Engineer: The target is a Tat pathway signal sequence domain protein from Coriobacteriales: MGNLTRRNFVLGSLGVASMFGLAACGGNATTESQELSQEEMLEQAEELDLEAFHEMDSENEAKAKQEYDGKIFRCTAIIGDINPTYVRVGQVILGQFCNTLCVELSEDELASLSKEQEITVCGKFQYVQVESRLVDAFIVE

The starting minibinder is: SINRDFYFMFSKKIRKMRRNALKEIAEAESVEEIEEIIRSFKREYSGPEADEVFENIEEIVEELLQ

Predicted structure:
């Protein structure tokens, strides 16, 4: 269990001189967390080219999986369908939705979205033959 | 206004063809250029799936040109 932000919060309530440890928060790449922080994911993220992915996927699914699966991507796309556990995003060409990707976001993030707006997300690519997705994803900007 | 059910009716190969045709049409500067683009794709793709996509593309173009 990493260091607790609650200790830092409590420091503010003490009003006493010597603040303990102070940097008691974990939450950077040096913590023992099994998951990357959002900041760490953004530092690692490659730009996802939706057209390039879909071109490769249409030609060779095994190669597309090998090239994309498990990597962290940043992706800017247009919001299509908003569902309770994910949003479908993609590109719009002459009013037509193309090159789609599902993005798993939190309930609160999903509730804040509107169709046809542009969104930037960051997440881990999970290849799925029917329709690939970004998991552990979050909204960027 | 975006019809996602139509998109998933087709194989990945035909969806790629449709996307590429739409991209070229979006960049075209004349009706003649659009007609040539469509003819070019029709030379490369045939069959019921492709024909349905070409009908859809032609409807989209018709709406753009009124």
């Amino acid at each position: 269990m990493g260091n607790l932000t609650r200790r830092n919060f409590v420091l503010g309530s003490l009003g006493v001189a010597s603040m303990f440890g102070l940097a008691a928060c974990g939450g950077n790449a040096t913590t023992e967390s099994q998951e990357l922080s959002q900041e760490e994911m953004l530092e690692q993220a490659e730009e996802l080219d939706l057209e390039a992915f879909h071109e490769m996927d249409s030609e060779n699914e095994a190669k597309a999986k090998q090239e994309y699966d498990g990597k962290i991507f940043r992706c800017t796309a247009i919001i299509g369908d908003i569902n309770p556990t994910y949003v479908r995003v993609g590109q719009v060409i002459l009013g037509q939705f193309c090159n789609t990707l599902c993005v798993e976001l939190s309930e609160d993030e999903l509730a804040s979205l509107s169709k046809e707006q542009e969104i930037t997300v960051c997440g881990k690519f999970q290849y799925v033959q029917v329709e690939s997705r970004l998991v552990d994803a979050f909204i960027v900007e | 206004s975006i019809n996602r059910d139509f998109y998933f009716m087709f194989s990945k190969k035909i969806r790629k063809m449709r996307r590429n045709a739409l991209k070229e049409i979006a960049e075209a500067e004349s009706v003649e250029e659009i007609e040539e683009i469509i003819r070019s794709f029709k030379r490369e793709y045939s069959g019921p799936e492709a024909d349905e996509v070409f009908e859809n593309i032609e409807e989209i173009v018709e709406e753009l040109l009124q």

Analyst: Every structure and outcome here is a computed prediction, with no experiment to confirm it.

Engineer: Binder Leu22, in helix 2, rests against target Ile93, Leu94 and Gln96. Which binds more tightly, the Leu22Asp mutant or the starting design?

Analyst: The starting design, by a wide predicted margin, so it stays as the baseline. The mutant cannot be placed reliably on the target. Burying a carboxylate against that largely hydrophobic patch is probably too costly.

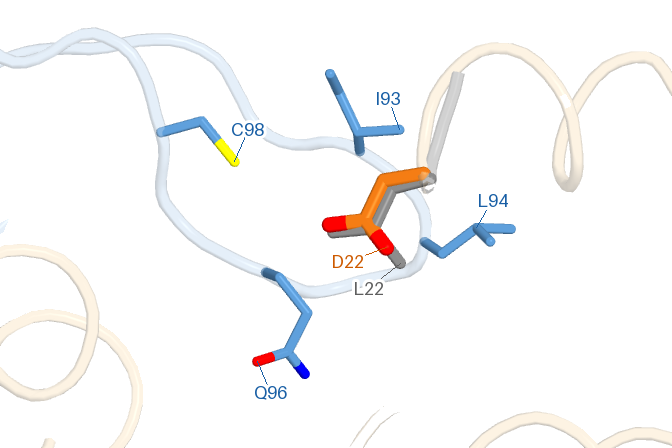
Leu22Asp overlaid on the earlier pose near target Ile93, Leu94, Gln96 and Cys98, with the old side chain gray, the new orange and target residues blue. In every panel, a dashed line is a polar contact in that particular model; some don't hold up in repeat predictions, and the text doesn't count them.

Engineer: Binder Leu64, in helix 4, only grazes target Leu94. How is binding affected by Leu64Ile?

Analyst: Hardly at all, in the prediction. Isoleucine sits more snugly against Leu94, while binder Arg19 stops leaning on target Asn99. The two similar hydrophobic side chains seem interchangeable, and Leu64 stays.

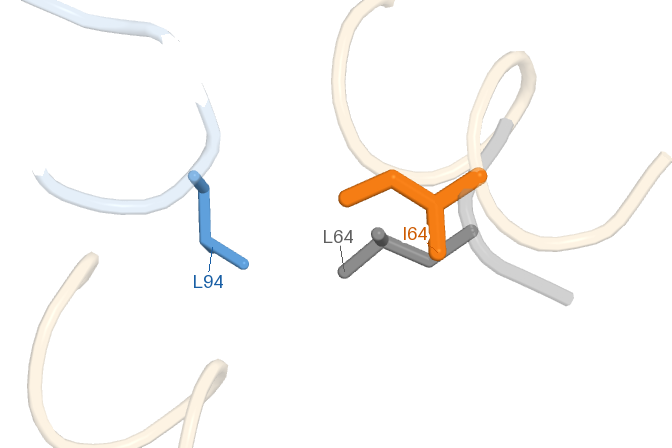
Leu64Ile beside target Leu94.

Engineer: Binder Asn20, in helix 2, brushes target Glu51 and Glu55. Where does Asn20Tyr land relative to the baseline?

Analyst: On par, as modelled, so it is not kept. The tyrosine lies against Glu55 and hydrogen-bonds to it, but binder Lys16 loses its packing there. One contact may simply replace another.

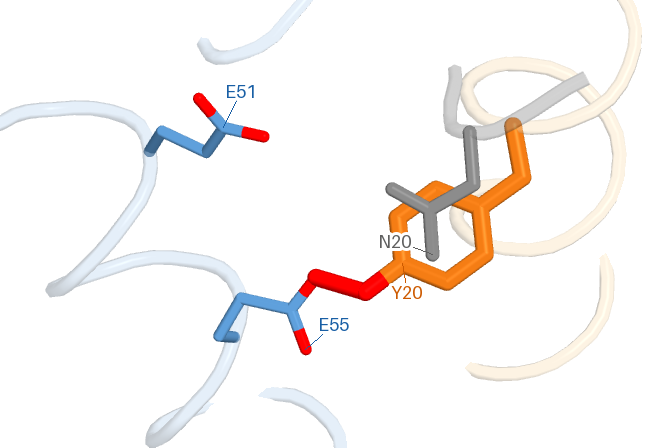
Asn20Tyr with target Glu51 and Glu55.

Engineer: Binder Lys23, in helix 2, touches target Ile93 and Glu51, forming a salt bridge with the latter. What is the impact of Lys23Ala on binding strength?

Analyst: Predicted strength is essentially unaffected. Alanine just reaches Ile93, and binder Arg19 also loses its salt bridge to target Glu55 and hydrogen bond to Asn99. The lysine's bridge appears dispensable, perhaps because water competes for those charges. The baseline stands.

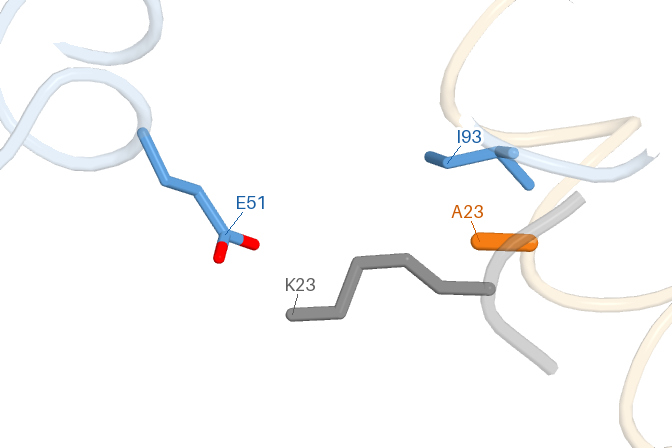
Lys23Ala with target Glu51 and Ile93.

Engineer: Binder Arg19, in helix 2, lies against target Glu51, Cys98 and Asn99, with a salt bridge to Glu55 and a hydrogen bond to Asn99. Can you tell me whether Arg19Gln damages the interface?

Analyst: Yes, binding is predicted to suffer, so Arg19 stays. Glutamine still touches Cys98 and hydrogen-bonds to Asn99, but the salt bridge goes, and binder Lys12, Lys16 and Leu22 lose contacts too. Removing a positive charge beside the target's glutamates is a plausible cause.

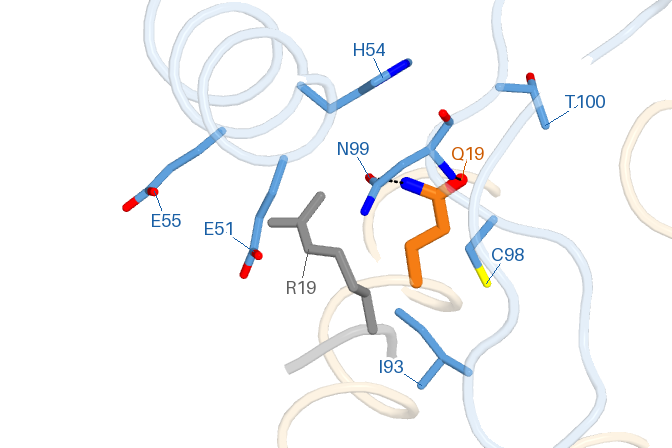
Arg19Gln among target Glu51, Glu55, Cys98 and Asn99.

Engineer: Binder Lys16, in helix 2, meets target Glu55 and Ser58 and pairs with target Glu59. Is Lys16Tyr likely to strengthen binding?

Analyst: Yes, the prediction improves, and this mutant becomes the baseline. Tyrosine settles against target His54, Asp57 and Ser58, hydrogen-bonding to His54 and Asp57. A rigid ring with a hydroxyl probably suits this polar helical surface well enough to outweigh the lost salt bridge and some lost packing by binder Phe8 and Lys12.

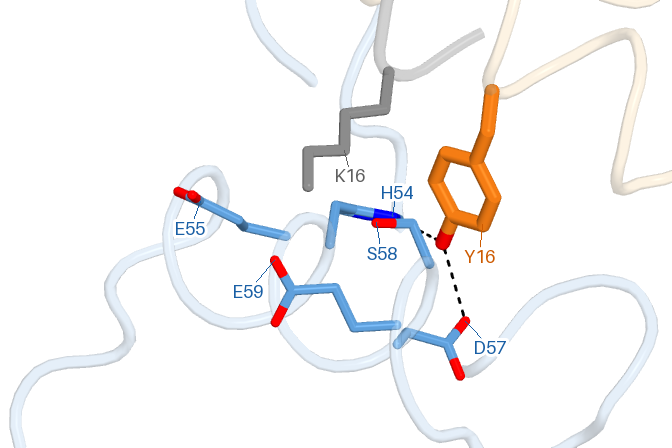
Lys16Tyr with target His54, Glu55, Asp57, Ser58 and Glu59.

Engineer: Binder Lys23 still pairs with target Glu51 and touches Ile93. Between Lys23Glu and the new baseline, which binds more tightly?

Analyst: The baseline is predicted to, and it stays. Glutamate keeps the Ile93 contact but puts a negative charge beside Glu51. The binder also shifts, bringing its Asp5 near target Asp81. Since alanine is tolerated here, repulsion is a likelier cause than the missing bridge.

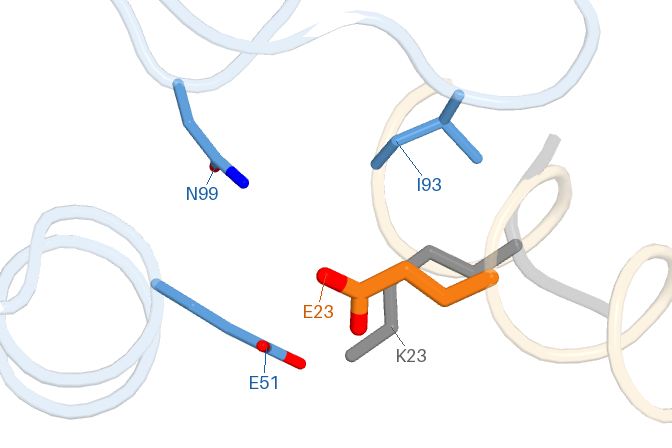
Lys23Glu with target Glu51, Ile93 and Asn99.

Engineer: Binder Ile25, in helix 2, sits against target Leu94. How does Ile25Tyr affect binding?

Analyst: Negatively, in the prediction, so Ile25 remains. Tyrosine makes only glancing contact with Leu94, although binder Phe8 regains its packing against target Arg88. The compact aliphatic side chain probably fits that leucine better than a long, polar-tipped ring.

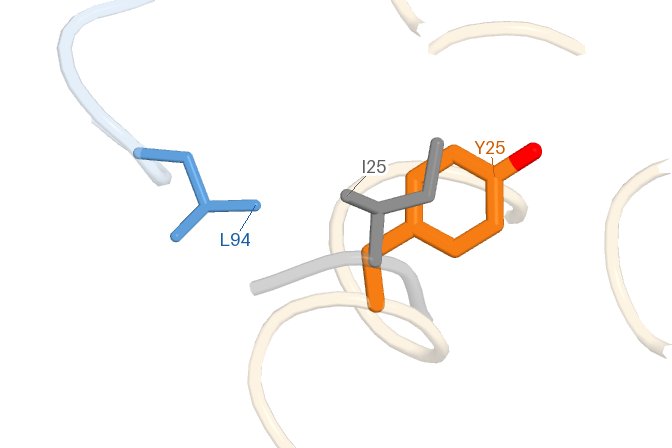
Ile25Tyr beside target Leu94.

Engineer: Binder Lys12, in helix 2, forms salt bridges with target Asp57 and Glu61 and hydrogen-bonds to Tyr127 and the Gln129 backbone. Where does Lys12Arg fall against the baseline?

Analyst: Level with it, as computed, and Lys12 stays. Arginine keeps the bridges and the Gln129 bond, trading Tyr127 for the Asp57 backbone. Either positive side chain seems to satisfy this acidic site.

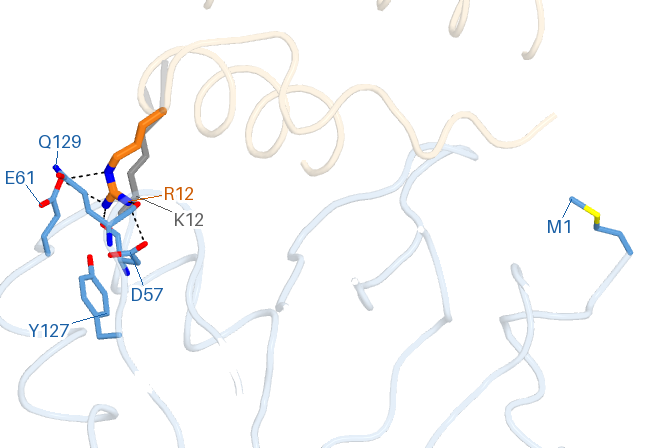
Lys12Arg with target Asp57, Glu61, Tyr127 and Gln129.

Engineer: Binder Asp5, in helix 1, has no lasting contact with the target. What does Asp5Phe do to binding strength?

Analyst: Modelled strength is about the same, so the baseline is unchanged. Phenylalanine finds no steady partner either, which probably explains why so different a side chain matters so little.

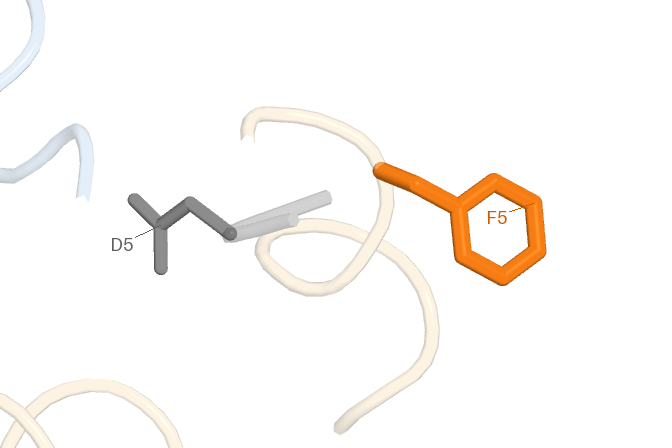
Asp5Phe, with the old binder overlaid on the new pose and no target residue near enough to draw.

Engineer: Binder Arg18, in helix 2, lies along target Gln96 and hydrogen-bonds to it. Would Arg18Ser damage the interface?

Analyst: No, binding is expected to hold, though the substitution is not adopted. Serine scarcely reaches Gln96, and packing is lost between binder Leu22 and target Ile93, and between binder Ile60 and Gln96. Binder Asn56 gains a hydrogen bond to Gln96, which may compensate.

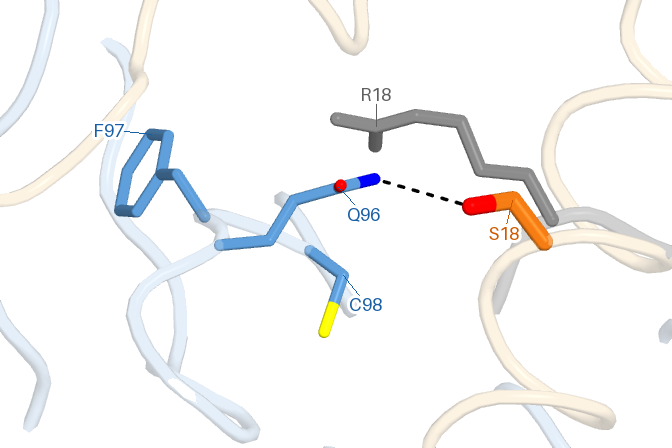
Arg18Ser with target Gln96, Phe97 and Cys98.

Engineer: In this baseline, binder Arg19 hydrogen-bonds to the target's Glu51 backbone and to Asn99, which it also rests on. Is Arg19Lys likely to tighten binding?

Analyst: No, it is predicted to be neutral, and Arg19 stays. Lysine gives up those hydrogen bonds and lies against target Ile93, Cys98 and Asn99. Taken with the earlier glutamine mutant, this suggests that a long, positive side chain matters more than particular hydrogen bonds.

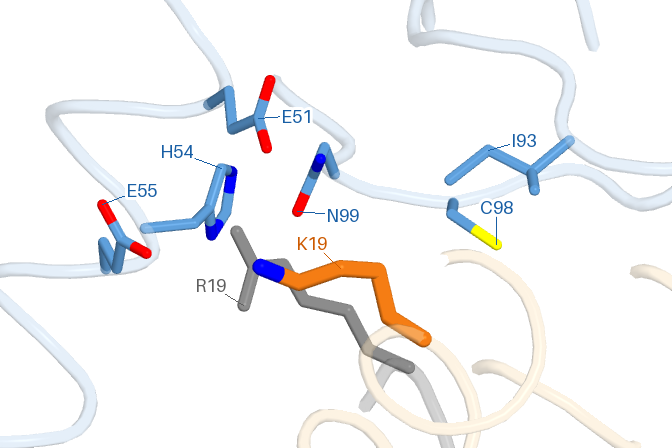
Arg19Lys among target Glu51, Glu55, Ile93, Cys98 and Asn99.

Engineer: Binder Ala26, in helix 2, touches target Leu94. Compare Ala26Ser with the baseline: which binds more tightly?

Analyst: Neither; the predictions look equivalent, so alanine remains. Serine keeps the Leu94 contact, while the binder shifts and its Arg19 comes against target Glu55. Serine is probably small enough to fill the same role.

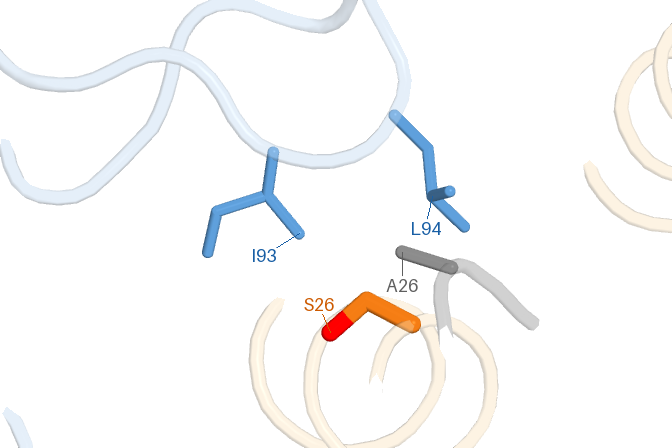
Ala26Ser with target Ile93 and Leu94.

Engineer: Binder Lys12 bridges to target Asp57 and Glu61 and bonds to Tyr127 and the Gln129 backbone. How is binding affected by Lys12Trp?

Analyst: It weakens in the prediction, so lysine stays. Tryptophan lies against Glu61 and Gln129 but makes none of those salt bridges or hydrogen bonds. Given that arginine is tolerated, the site appears to need a positive charge that bulk cannot replace.

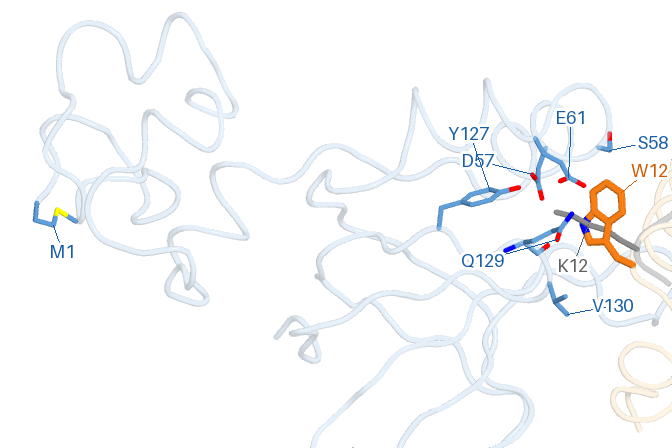
Lys12Trp among target Asp57, Glu61, Tyr127 and Gln129.

Engineer: Binder Arg18 has its packing and hydrogen bond with target Gln96. Where does Arg18Tyr land relative to the baseline?

Analyst: On par in predicted binding, and it is not carried forward. Tyrosine reproduces both interactions. Elsewhere, binder Phe8 gains contact with target Arg88 and Thr100, while binder Asp5 approaches the like-charged target Asp81. With serine also tolerated, this position seems permissive.

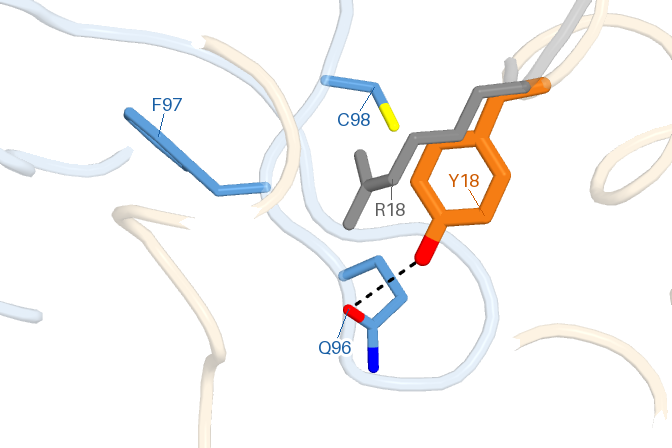
Arg18Tyr with target Gln96, Phe97 and Cys98.

Engineer: Binder Ile60, in helix 4, leans on target Gln96. What impact does Ile60Val have on binding strength?

Analyst: Predicted strength increases, so Val60 joins Tyr16 in the baseline. Valine still meets Gln96, and binder Phe8 regains target Arg88, but that also happens in mutants that do not improve. The smaller side chain may settle more easily, though the contacts do not explain the gain.

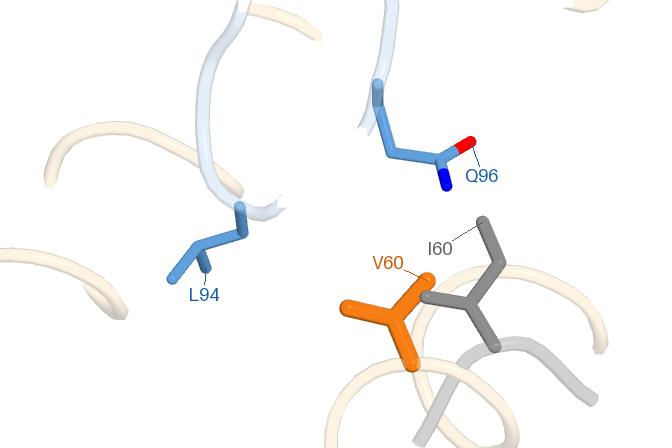
Ile60Val with target Leu94 and Gln96.

Engineer: The binder's own Glu59, in helix 4, makes no consistent target contact. Can you say whether Glu59Lys harms the interface?

Analyst: It is not expected to; binding holds about level, and the baseline stands. Lysine does not engage the target either, so the reversed charge is probably too distant to matter.

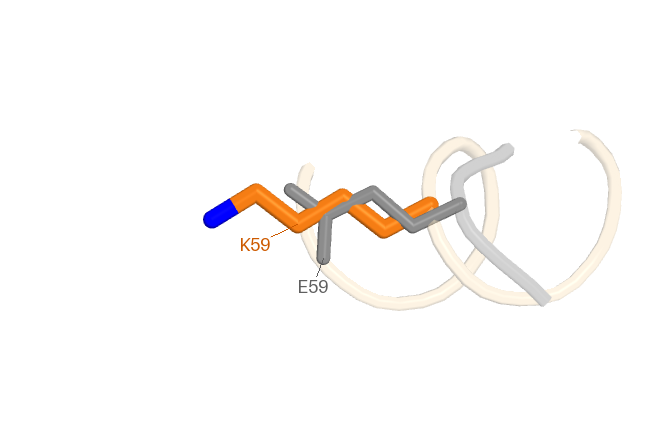
Glu59Lys on the binder, with no target residue near enough to draw.

Engineer: Binder Phe8, in helix 1, rests against target Arg88. Is Phe8Met likely to strengthen binding?

Analyst: No, the computed effect is neutral, and Phe8 stays. Methionine keeps Arg88 and also reaches target Glu131. A flexible hydrophobic chain seems to cover this surface about as well as a ring.

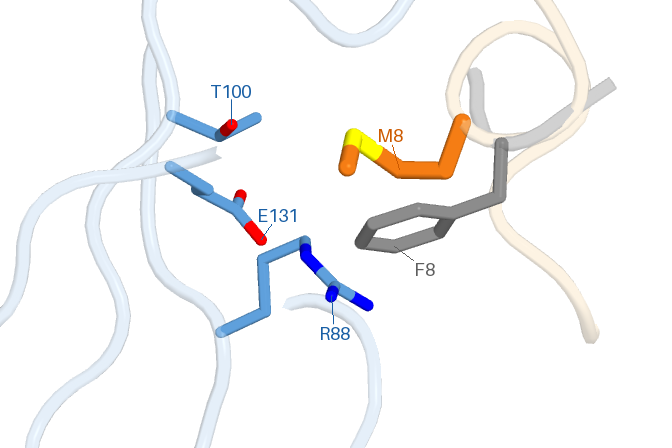
Phe8Met with target Arg88, Thr100 and Glu131.

Engineer: Which design comes out best overall?

Analyst: The one carrying Lys16Tyr and Ile60Val, predicted to bind far better than the start, with a confidently modelled interface: SINRDFYFMFSKKIRYMRRNALKEIAEAESVEEIEEIIRSFKREYSGPEADEVFENIEEVVEELLQ

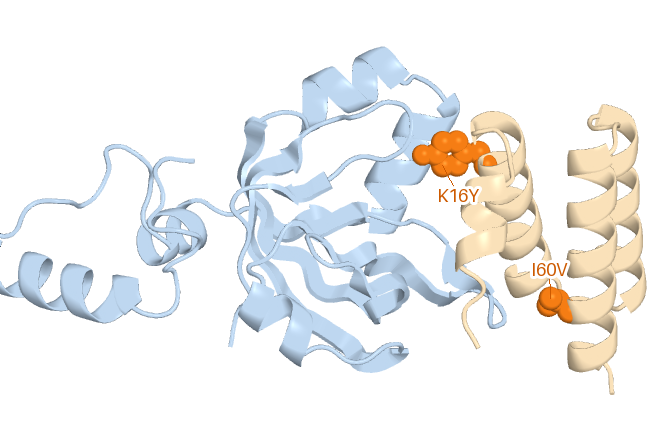
The final complex, with the target pale blue, the binder pale orange, and binder Tyr16 and Val60 as orange spheres.

Engineer: What does this target want from a binder?

Analyst: The predictions favor a helix 2 that spans an acidic helical surface and a hydrophobic patch. On the acidic side, they favor lysine or arginine at binder position 12, facing target Asp57 and Glu61, and at 19, near target Glu51, Glu55 and Asn99. At 16 they prefer tyrosine to lysine, with packing and hydrogen bonds to target His54 and Asp57.

Around target Ile93, Leu94 and Gln96, they favor the binder's aliphatic Leu22 and Ile25, with valine over isoleucine at 60 in helix 4. Alanine and serine both serve at 26. Binder positions 5, 8, 18, 20, 59 and 64 accept the substitutions tried without clear gain.

The changes to avoid in the binder are aspartate at 22 above all, then glutamate at 23, tyrosine at 25, and loss of the positive charge at 12 or 19. An added contact does not by itself mean stronger predicted binding.